# Antibody Fv replacements against a DUF4314 domain-containing protein

The target was a DUF4314 domain-containing protein from Bacillota.

Target sequence: MNKFPSKETVERLRKQYPAGTRVELVRMNDQYSKLRPGDKGTVDFVDDTGTIFCTWDRGSSLGVVYGEDLVKKL

Starting Fv, numbered sequentially along each chain: VH: QVQLVESGGGVVQPGRSLRLSCAASGFTFSSYDMHWVRQAPGKGLEWVAVIDPGGIYEYSVDSVKGRFTISRDNSKNTLFLQMNSLRAEDTAVYYCAKESRTPGSGFYFDVWGQGTTVTVSS VL: QSVLTQPPSVSAAPGQKVTISCSGSSSNFERTYFSWYQQLPGTAPKLLIYDNSKRPSGIPDRFSGSKSGTSTTLGITGLQTGDEADYYCGTPDPRGKYMVFGGGTKLTVL

Co-folded model of the target and the binder:
């Protein structure tokens, strides 16, 4: 049963990851993605479900799903 | 103007292969996720596959997984769908669709091609 | 296995008003954004409504959209015979990158 983070958590994520924030992928729990730990990207926005959408330097538009995937700020 | 034009459809026997193409113009093709959507005769729309700008992520509906491969050539502004081991239930009009997104919300398909027809019959 | 339910058909006379419902069965759709697509006979789908209620350029304001919870409604006023078409709602799956479509509604203008 996958629940979205609270709206308060989503707003906290938006403050933590404003557009333009540089991030590094720590973990991507998605078998269909070729992104690897250490890949770098730039945050575009955080959506209402808490997903942090990025433009990855390797050309991916894949989002970081709260509670599944993990990034760190650079 | 933004335009998508599909080609490569046809009539084939089950078990055969087809490769669909979608030529894009009027926008920066390399910046957008692209999708295939199909529609069987007399039926509704069914999403088929997506590919991101760099080809780093691709995903398809379970019924075609392992048989269909979505790909793109950004230097030629072209989206592809390689369809192998075709079955009668794959008979449909196949549309390519451009993803658009409002920041902070979900995506939608703002531009569609006119479609190309695939018929799989004995 | 569509999780968006639309009535199979609706009808009304020219000049009248119609609404087309689209009901999501999952609470996950409370936070997603809906779009509507018009498919005229023999043509490709065309975007009518995005982000629940916004119209792209060129779509007249007699087409409207709204959302309540996990359900969305397309409204069409001043019906014209040229509005006779199939209408599909859609919303992204909140966990994936794919679109979930409703089963479609055939609008007949009598």
């Amino acid at each position: 049963m996958n629940k979205f983070p609270s709206k308060e958590t989503v707003e906290r994520l938006r403050k933590q990851y404003p557009a333009g924030t540089r991030v590094e992928l720590v973990r991507m729990n998605d078998q269909y993605s070729k992104l690897r730990p250490g890949d770098k990207g730039t945050v575009d926005f955080v959506d209402d479900t808490g997903t942090i959408f990025c433009t990855w330097d390797r050309g991916s538009s894949l989002g970081v799903v709260y509670g599944e995937d993990l990034v760190k700020k650079l | 103007q933004v335009q998508l034009v599909e080609s490569g459809g046809g009539v084939v026997q089950p078990g055969r292969s087809l490769r669909l193409s979608c030529a894009a113009s009027g926008f920066t093709f390399s910046s957008y996720d692209m999708h295939w959507v199909r529609q069987a005769p007399g039926k509704g729309l069914e999403w088929v596959a997506v590919i991101d700008p760099g080809g780093i992520y691709e995903y398809s509906v379970d019924s075609v997984k392992g048989r269909f491969t979505i790909s793109r050539d950004n230097s030629k502004n072209t989206l592809f769908l390689q369809m192998n081991s075709l079955r009668a239930e794959d008979t449909a009009v196949y549309y390519c669709a451009k993803e658009s997104r409002t920041p902070g919300s979900g995506f939608y398909f703002d531009v569609w091609g006119q479609g190309t027809t695939v018929t799989v019959s004995s | 296995q569509s999780v968006l339910t639309q009535p199979p058909s609706v009808s009304a006379a020219p000049g009248q008003k119609v609404t087309i419902s689209c009901s999501g069965s999952s609470s996950n759709f409370e936070r997603t954004y809906f779009s509507w697509y018009q498919q005229l006979p023999g043509t490709a789908p065309k975007l009518l409504i995005y982000d629940n209620s916004k119209r792209p350029s060129g779509i007249p304001d007699r087409f409207s959209g709204s959302k309540s919870g996990t359900s969305t409604t397309l409204g069409i006023t001043g019906l014209q015979t040229g509005d006779e078409a199939d209408y599909y709602c859609g919303t992204p799956d909140p966990r994936g990158k794919y679109m979930v479509f409703g089963g479609g509604t055939k609008l007949t203008v009598l």

None of these antibodies was made or tested; all structures and binding effects are computed predictions.

## VH E58D/VL R95Y

Relative to the starting Fv, VH E58D/VL R95Y was predicted to disfavor complex formation. VL Arg95, in CDR-L3, had formed a salt bridge with target Glu68, while VH Glu58, in CDR-H2, only grazed target Tyr32. The design gave no reliable model of the complex. Losing the charge pair was a plausible cost, but either replacement could have been responsible.

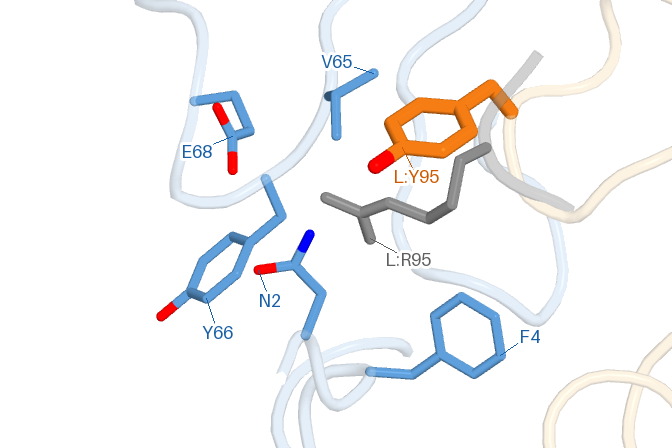
VL R95Y overlaid on the parent pose near target Phe4, Tyr66 and Glu68, with the old side chain gray, the new one orange and target residues blue. Each close-up shows one of several predicted models, with close polar atoms joined by dashes; some don't hold up in repeat predictions, and the text doesn't count them.

## VH E58Q

When VH E58Q was introduced into the parent sequence, predicted binding weakened, and the Fv could not be placed with confidence. Glutamine keeps glutamate's size but removes its charge. The marginal contact between VH Glu58 and target Tyr32 did not explain the loss.

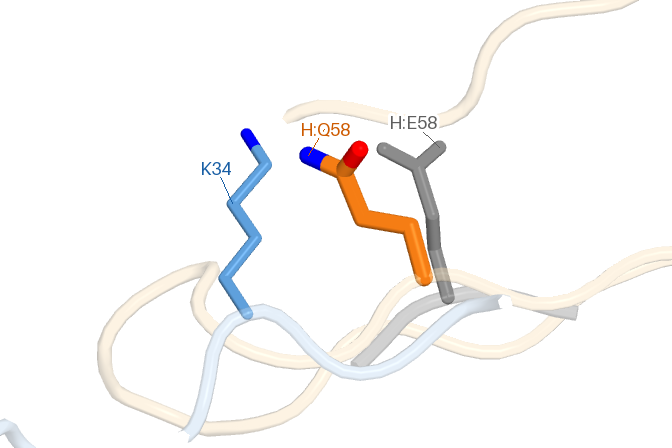
VH E58Q beside target Lys34.

## VH G55S/VL R95H

VH G55S/VL R95H was likely detrimental to modelled binding. VH Gly55, in CDR-H2, had only brushed target Lys34, and the new contacts were uncertain. Serine could have restricted the loop, or the shorter, mostly neutral histidine could have failed to pair with target Glu68.

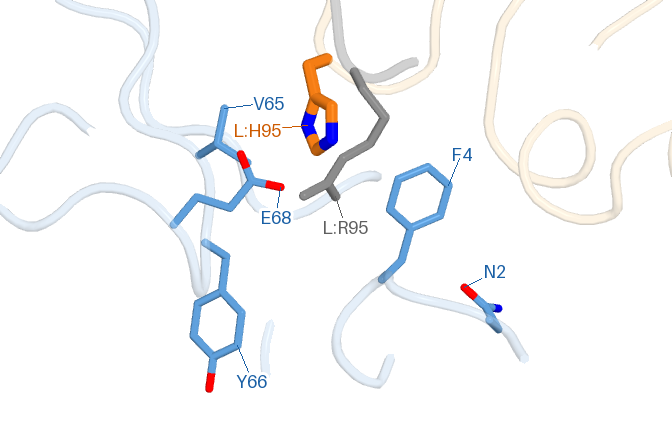
VL R95H near target Phe4, Val65 and Glu68.

## VH D52E/VL P94Y

The prediction for VH D52E/VL P94Y was a probably worse binder, with no dependable bound structure. VH Asp52, in CDR-H2, had packed against and hydrogen-bonded to target Ser60, and VL Pro94, in CDR-L3, had rested on target Phe4. Both replacements added bulk, so either might have disturbed a close fit.

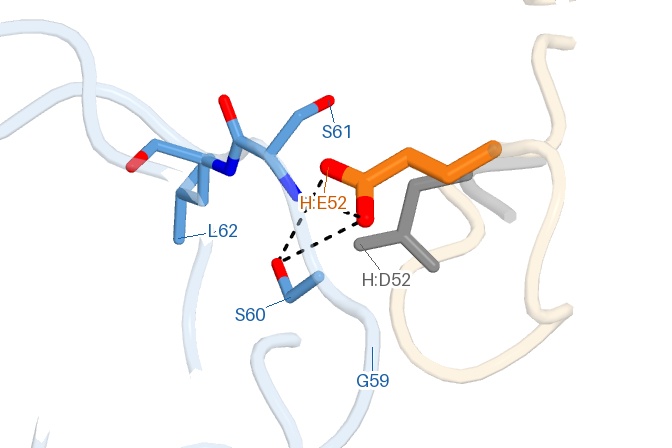
VH D52E beside target Gly59, Ser60, Ser61 and Leu62.

## VH D52S/E58F

What VH D52S/E58F did to computed binding was reduce it. Serine may have been too short to keep the hydrogen bond to target Ser60. However, the geometry was unresolved, and replacing VH Glu58 alone had already been unfavorable.

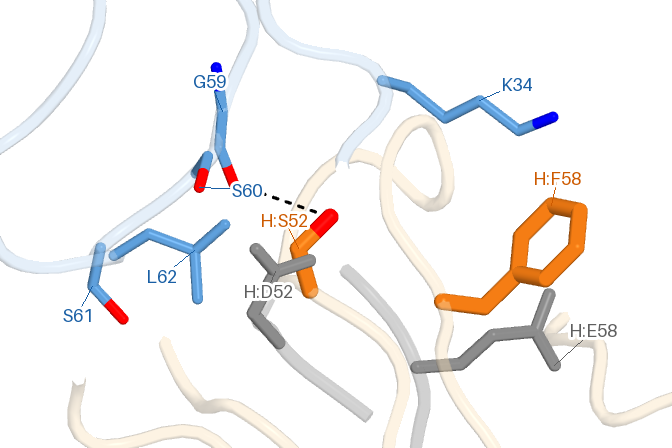
VH D52S/E58F with target Lys34 and the Gly59–Leu62 segment.

## VH S100R/VL R95K

Relative to the parent sequence, VH S100R/VL R95K seemed to favor complex formation in the model. Neither serine nor arginine at VH position 100, in CDR-H3, touched the target consistently, and the VL Arg95 salt bridge became a glancing contact between lysine and target Glu68. Meanwhile, VH Arg101 gained a hydrogen bond to the backbone of target Ser61. The benefit may therefore have been indirect, and it could not be assigned to either replacement. Both were carried forward.

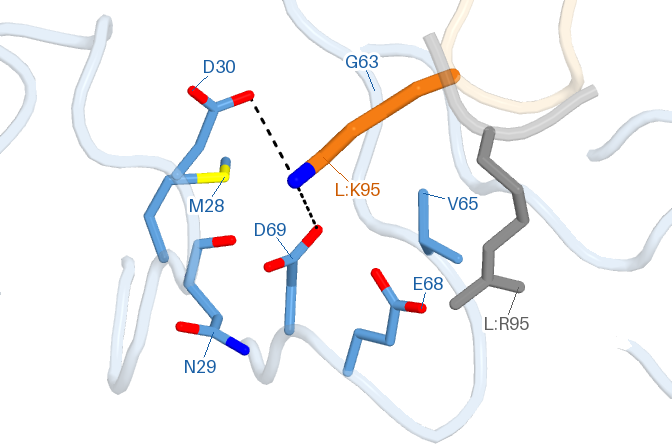
VL R95K near target Asp30, Glu68 and Asp69, with the earlier Fv overlaid on the new pose.

## VL M99T

When VL M99T entered the new parent sequence, predicted binding weakened sharply. VL Met99, in CDR-L3, had made no persistent target contact, and the design yielded no trustworthy complex, so the contacts offered no explanation. The methionine may have supported the antibody's own loop packing.

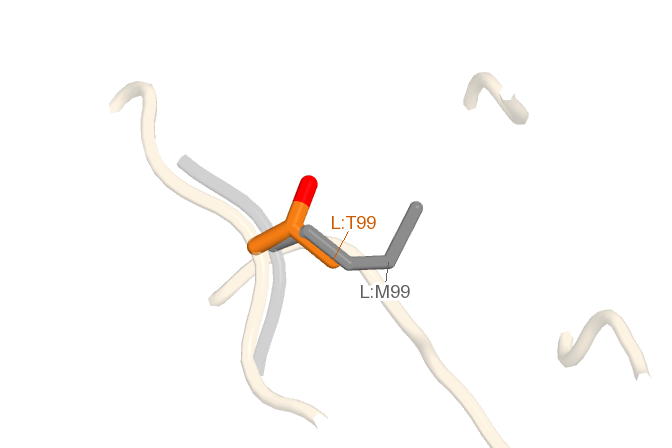
VL M99T overlaid on the parent pose, with no target residue close enough to show.

## VH I56L

VH I56L was likely beneficial for modelled binding. This CDR-H2 residue kept its main-chain hydrogen bond with target Lys34 and its packing against target Lys34, Arg58 and Ser60. It lost contact with target Leu35, and VH Arg101 lost its bond to target Ser61. Those losses did not explain the gain, though moving the side-chain branch away from the backbone may have eased the fit. VH Leu56 joined the parent sequence.

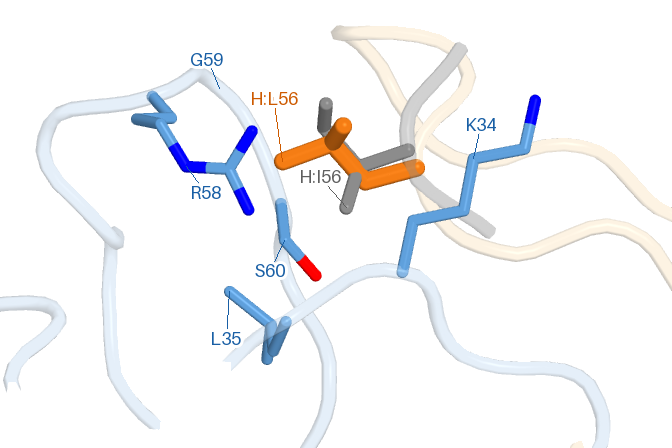
VH I56L among target Lys34, Leu35, Arg58 and Ser60.

## VH G106R

VH G106R came out as probably a far better binder in the prediction. Glycine at this CDR-H3 position had made no lasting contact. Arginine lay against target Phe45 and Phe53 and hydrogen-bonded to the backbone of target Ser61. Its long chain and flat, cationic tip plausibly suited aromatic rings next to a backbone acceptor.

Its neighbors also shifted. VH Arg101 left target Phe45, gaining a salt bridge with target Asp44 and a hydrogen bond to target Thr55, while VH Phe107 settled against target Phe53. VH Pro53 and Tyr57 lost their packing with target Ser61 and Asp30, respectively. The replacement was carried forward.

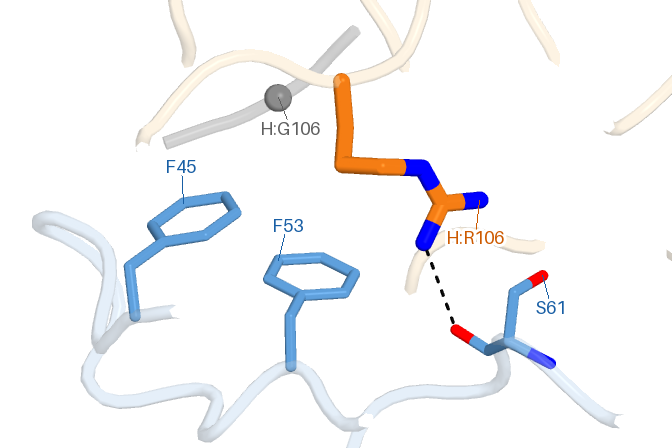
VH G106R with target Phe45, Phe53 and Ser61, the earlier Fv overlaid on the new pose.

## VH L56Q/VL S27Q

The effect of VH L56Q/VL S27Q was to reduce computed binding greatly. VH Gln56 kept the main-chain bond to target Lys34 and added a hydrogen bond to target Arg58, but no longer packed against that lysine. The VH Gly55 backbone also gained a bond to target Lys34. In CDR-L1, VL position 27 only skimmed the target's N-terminal segment before and after. The added hydrogen bonds apparently did not repay the lost nonpolar packing, although the VL replacement could have contributed.

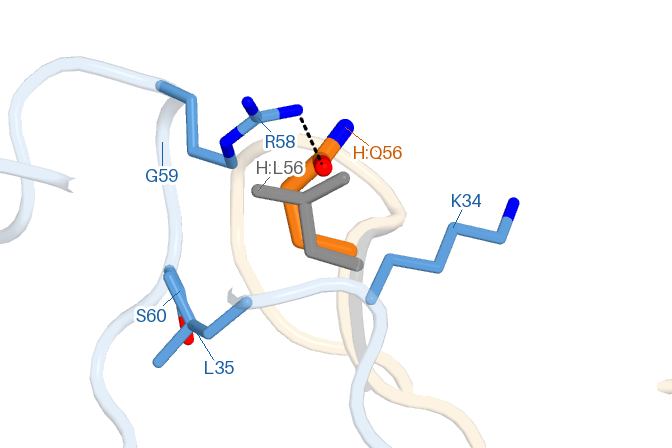
VH L56Q among target Lys34, Arg58 and Ser60.

## VH L56W/VL K95L

Relative to the parent sequence, VH L56W/VL K95L was predicted to strongly disfavor complex formation, and no clear binding mode emerged. Tryptophan may have been too bulky for the space by target Lys34 and Arg58. In the parent sequence, VL Lys95 now packed against target Glu68 and formed a salt bridge with it, a bond leucine could not make.

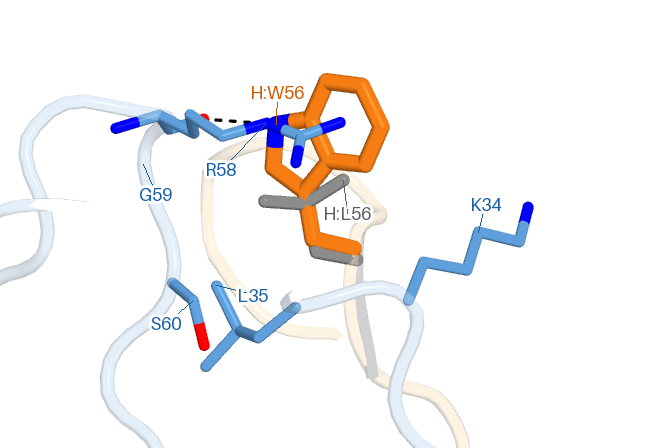
VH L56W near target Lys34, Leu35 and Arg58.

## VH S105V

When VH S105V was introduced, expected binding fell steeply. Serine and valine both only grazed target Phe45, but the surrounding CDR-H3 contacts changed. VH Arg106 lost target Phe45 and the Ser61 backbone, while VH Arg101 left target Thr55 for Phe45, Phe53 and the Ser61 backbone. The branched valine may have disfavored the loop shape that positioned both arginines.

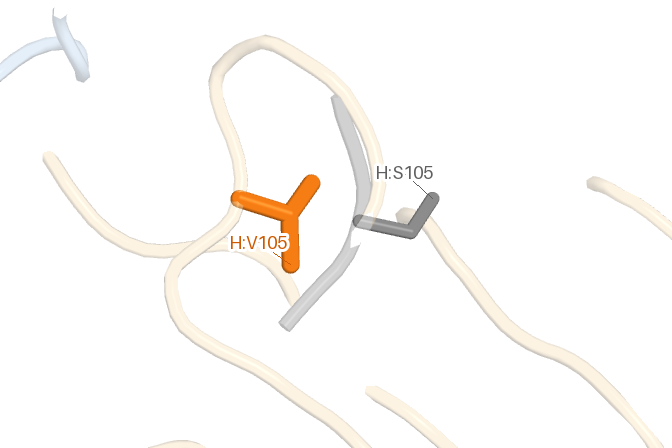
VH S105V, with the earlier Fv overlaid on the new pose and no target residue close enough to show.

## VH L56D

VH L56D was likely very detrimental to modelled binding, and the complex was poorly defined. A charge complementary to target Lys34 and Arg58 was thus not enough. Leucine had probably used the nonpolar stems of those side chains, which a short carboxylate would cover poorly.

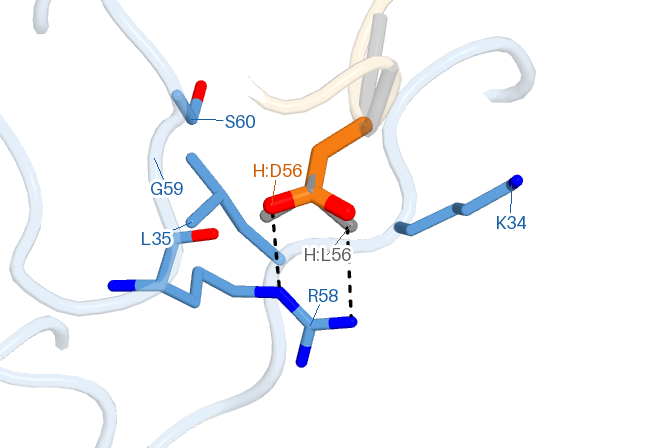
VH L56D near target Lys34, Arg58 and Ser60.

## VH D33N/P53A

The prediction for VH D33N/P53A was a probably much worse binder. VH Asn33, in CDR-H1, preserved the hydrogen bond to target Ser61. VH Ala53, in CDR-H2, kept proline's faint contact with target Gly59 but not with Ser61. VH Arg106 again lost target Phe45 and Ser61, and VH Arg101 traded target Thr55 for the Ser61 backbone. New packing of VH Lys65 on target Tyr32 and VH Pro103 on target Phe45 apparently did not compensate. Either replacement might have unsettled CDR-H3.

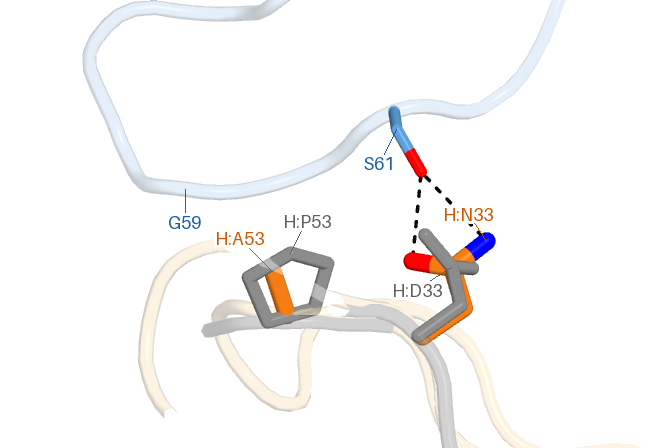
VH D33N/P53A beside target Gly59 and Ser61.

## VH D52L

What VH D52L did to predicted binding was reduce it severely, leaving no credible bound arrangement. In the parent sequence, VH Asp52 hydrogen-bonded to both target Ser60 and the Ser61 backbone. Leucine has a similar shape but can make neither bond, suggesting that this site needed polar contacts.

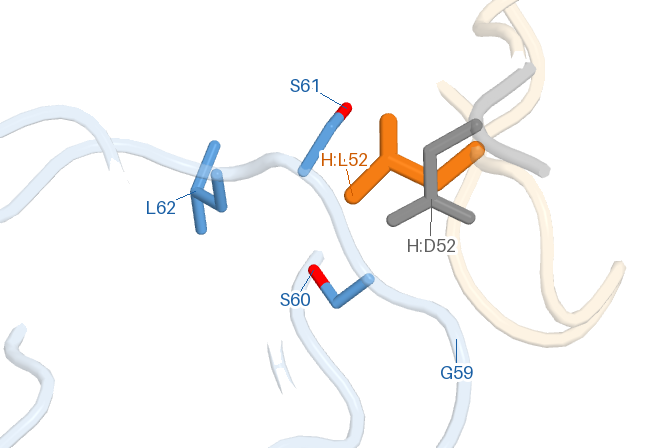
VH D52L overlaid on the parent pose beside target Gly59–Leu62.

## VH F107W

Relative to the parent sequence, VH F107W seemed to disfavor complex formation in the model. VH Phe107, in CDR-H3, had leaned on target Phe53, whereas tryptophan held no consistent target contact. The larger ring probably did not fit the same space.

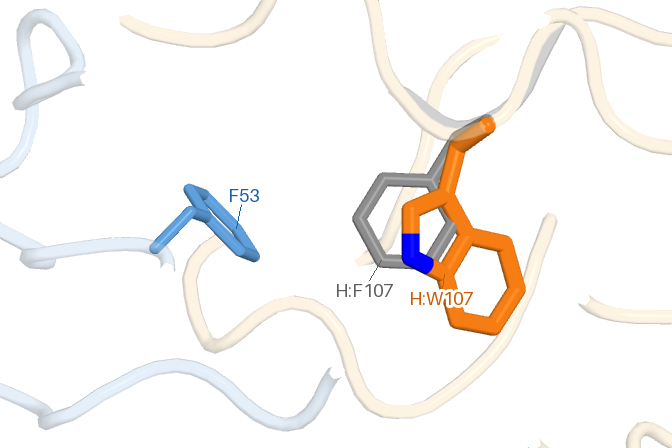
VH F107W beside target Phe53.

## VH I56L/S100R/G106R with VL R95K

The best design carried VH I56L/S100R/G106R and VL R95K. It was predicted to bind far better than the starting Fv, with a confidently modelled interface.

Final Fv: VH: QVQLVESGGGVVQPGRSLRLSCAASGFTFSSYDMHWVRQAPGKGLEWVAVIDPGGLYEYSVDSVKGRFTISRDNSKNTLFLQMNSLRAEDTAVYYCAKERRTPGSRFYFDVWGQGTTVTVSS VL: QSVLTQPPSVSAAPGQKVTISCSGSSSNFERTYFSWYQQLPGTAPKLLIYDNSKRPSGIPDRFSGSKSGTSTTLGITGLQTGDEADYYCGTPDPKGKYMVFGGGTKLTVL

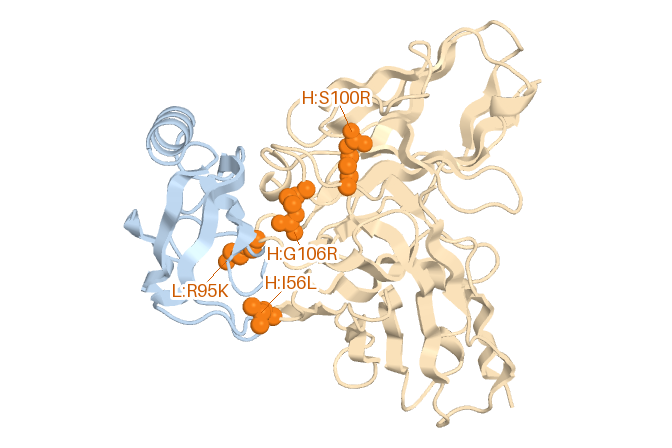
The final complex, with the target pale blue, the Fv pale orange and the replaced side chains as orange spheres.

## What the predictions favored

The clearest preference was for arginine at VH position 106, spanning target Phe45, Phe53 and the Ser61 backbone. Alongside it, VH Arg101 engaged target Asp44 and Thr55, and VH Phe107 met target Phe53. The target's Gly59–Ser61 loop was matched by short hydrogen-bonding side chains, VH Asp33 and Asp52, and by the VH Gly54 backbone. VH position 56 favored a medium aliphatic residue, leucine being the best tried, while VH Tyr57 and Tyr59 covered target Tyr32.

VL Arg31 and Tyr33 bonded to target Asp48, and VL Arg31 and Pro94 packed against target Phe4. A positive charge at VL position 95 appeared to suit target Glu68, though that position was never varied alone.

The predictions argued against aspartate at VH position 56, leucine at VH 52, valine at VH 105 and tryptophan at VH 107. Paired replacements cast less certain doubt on polar or bulky residues at VH 56. VH Glu58 and VL Met99 were also best left alone, despite making little or no contact with the target.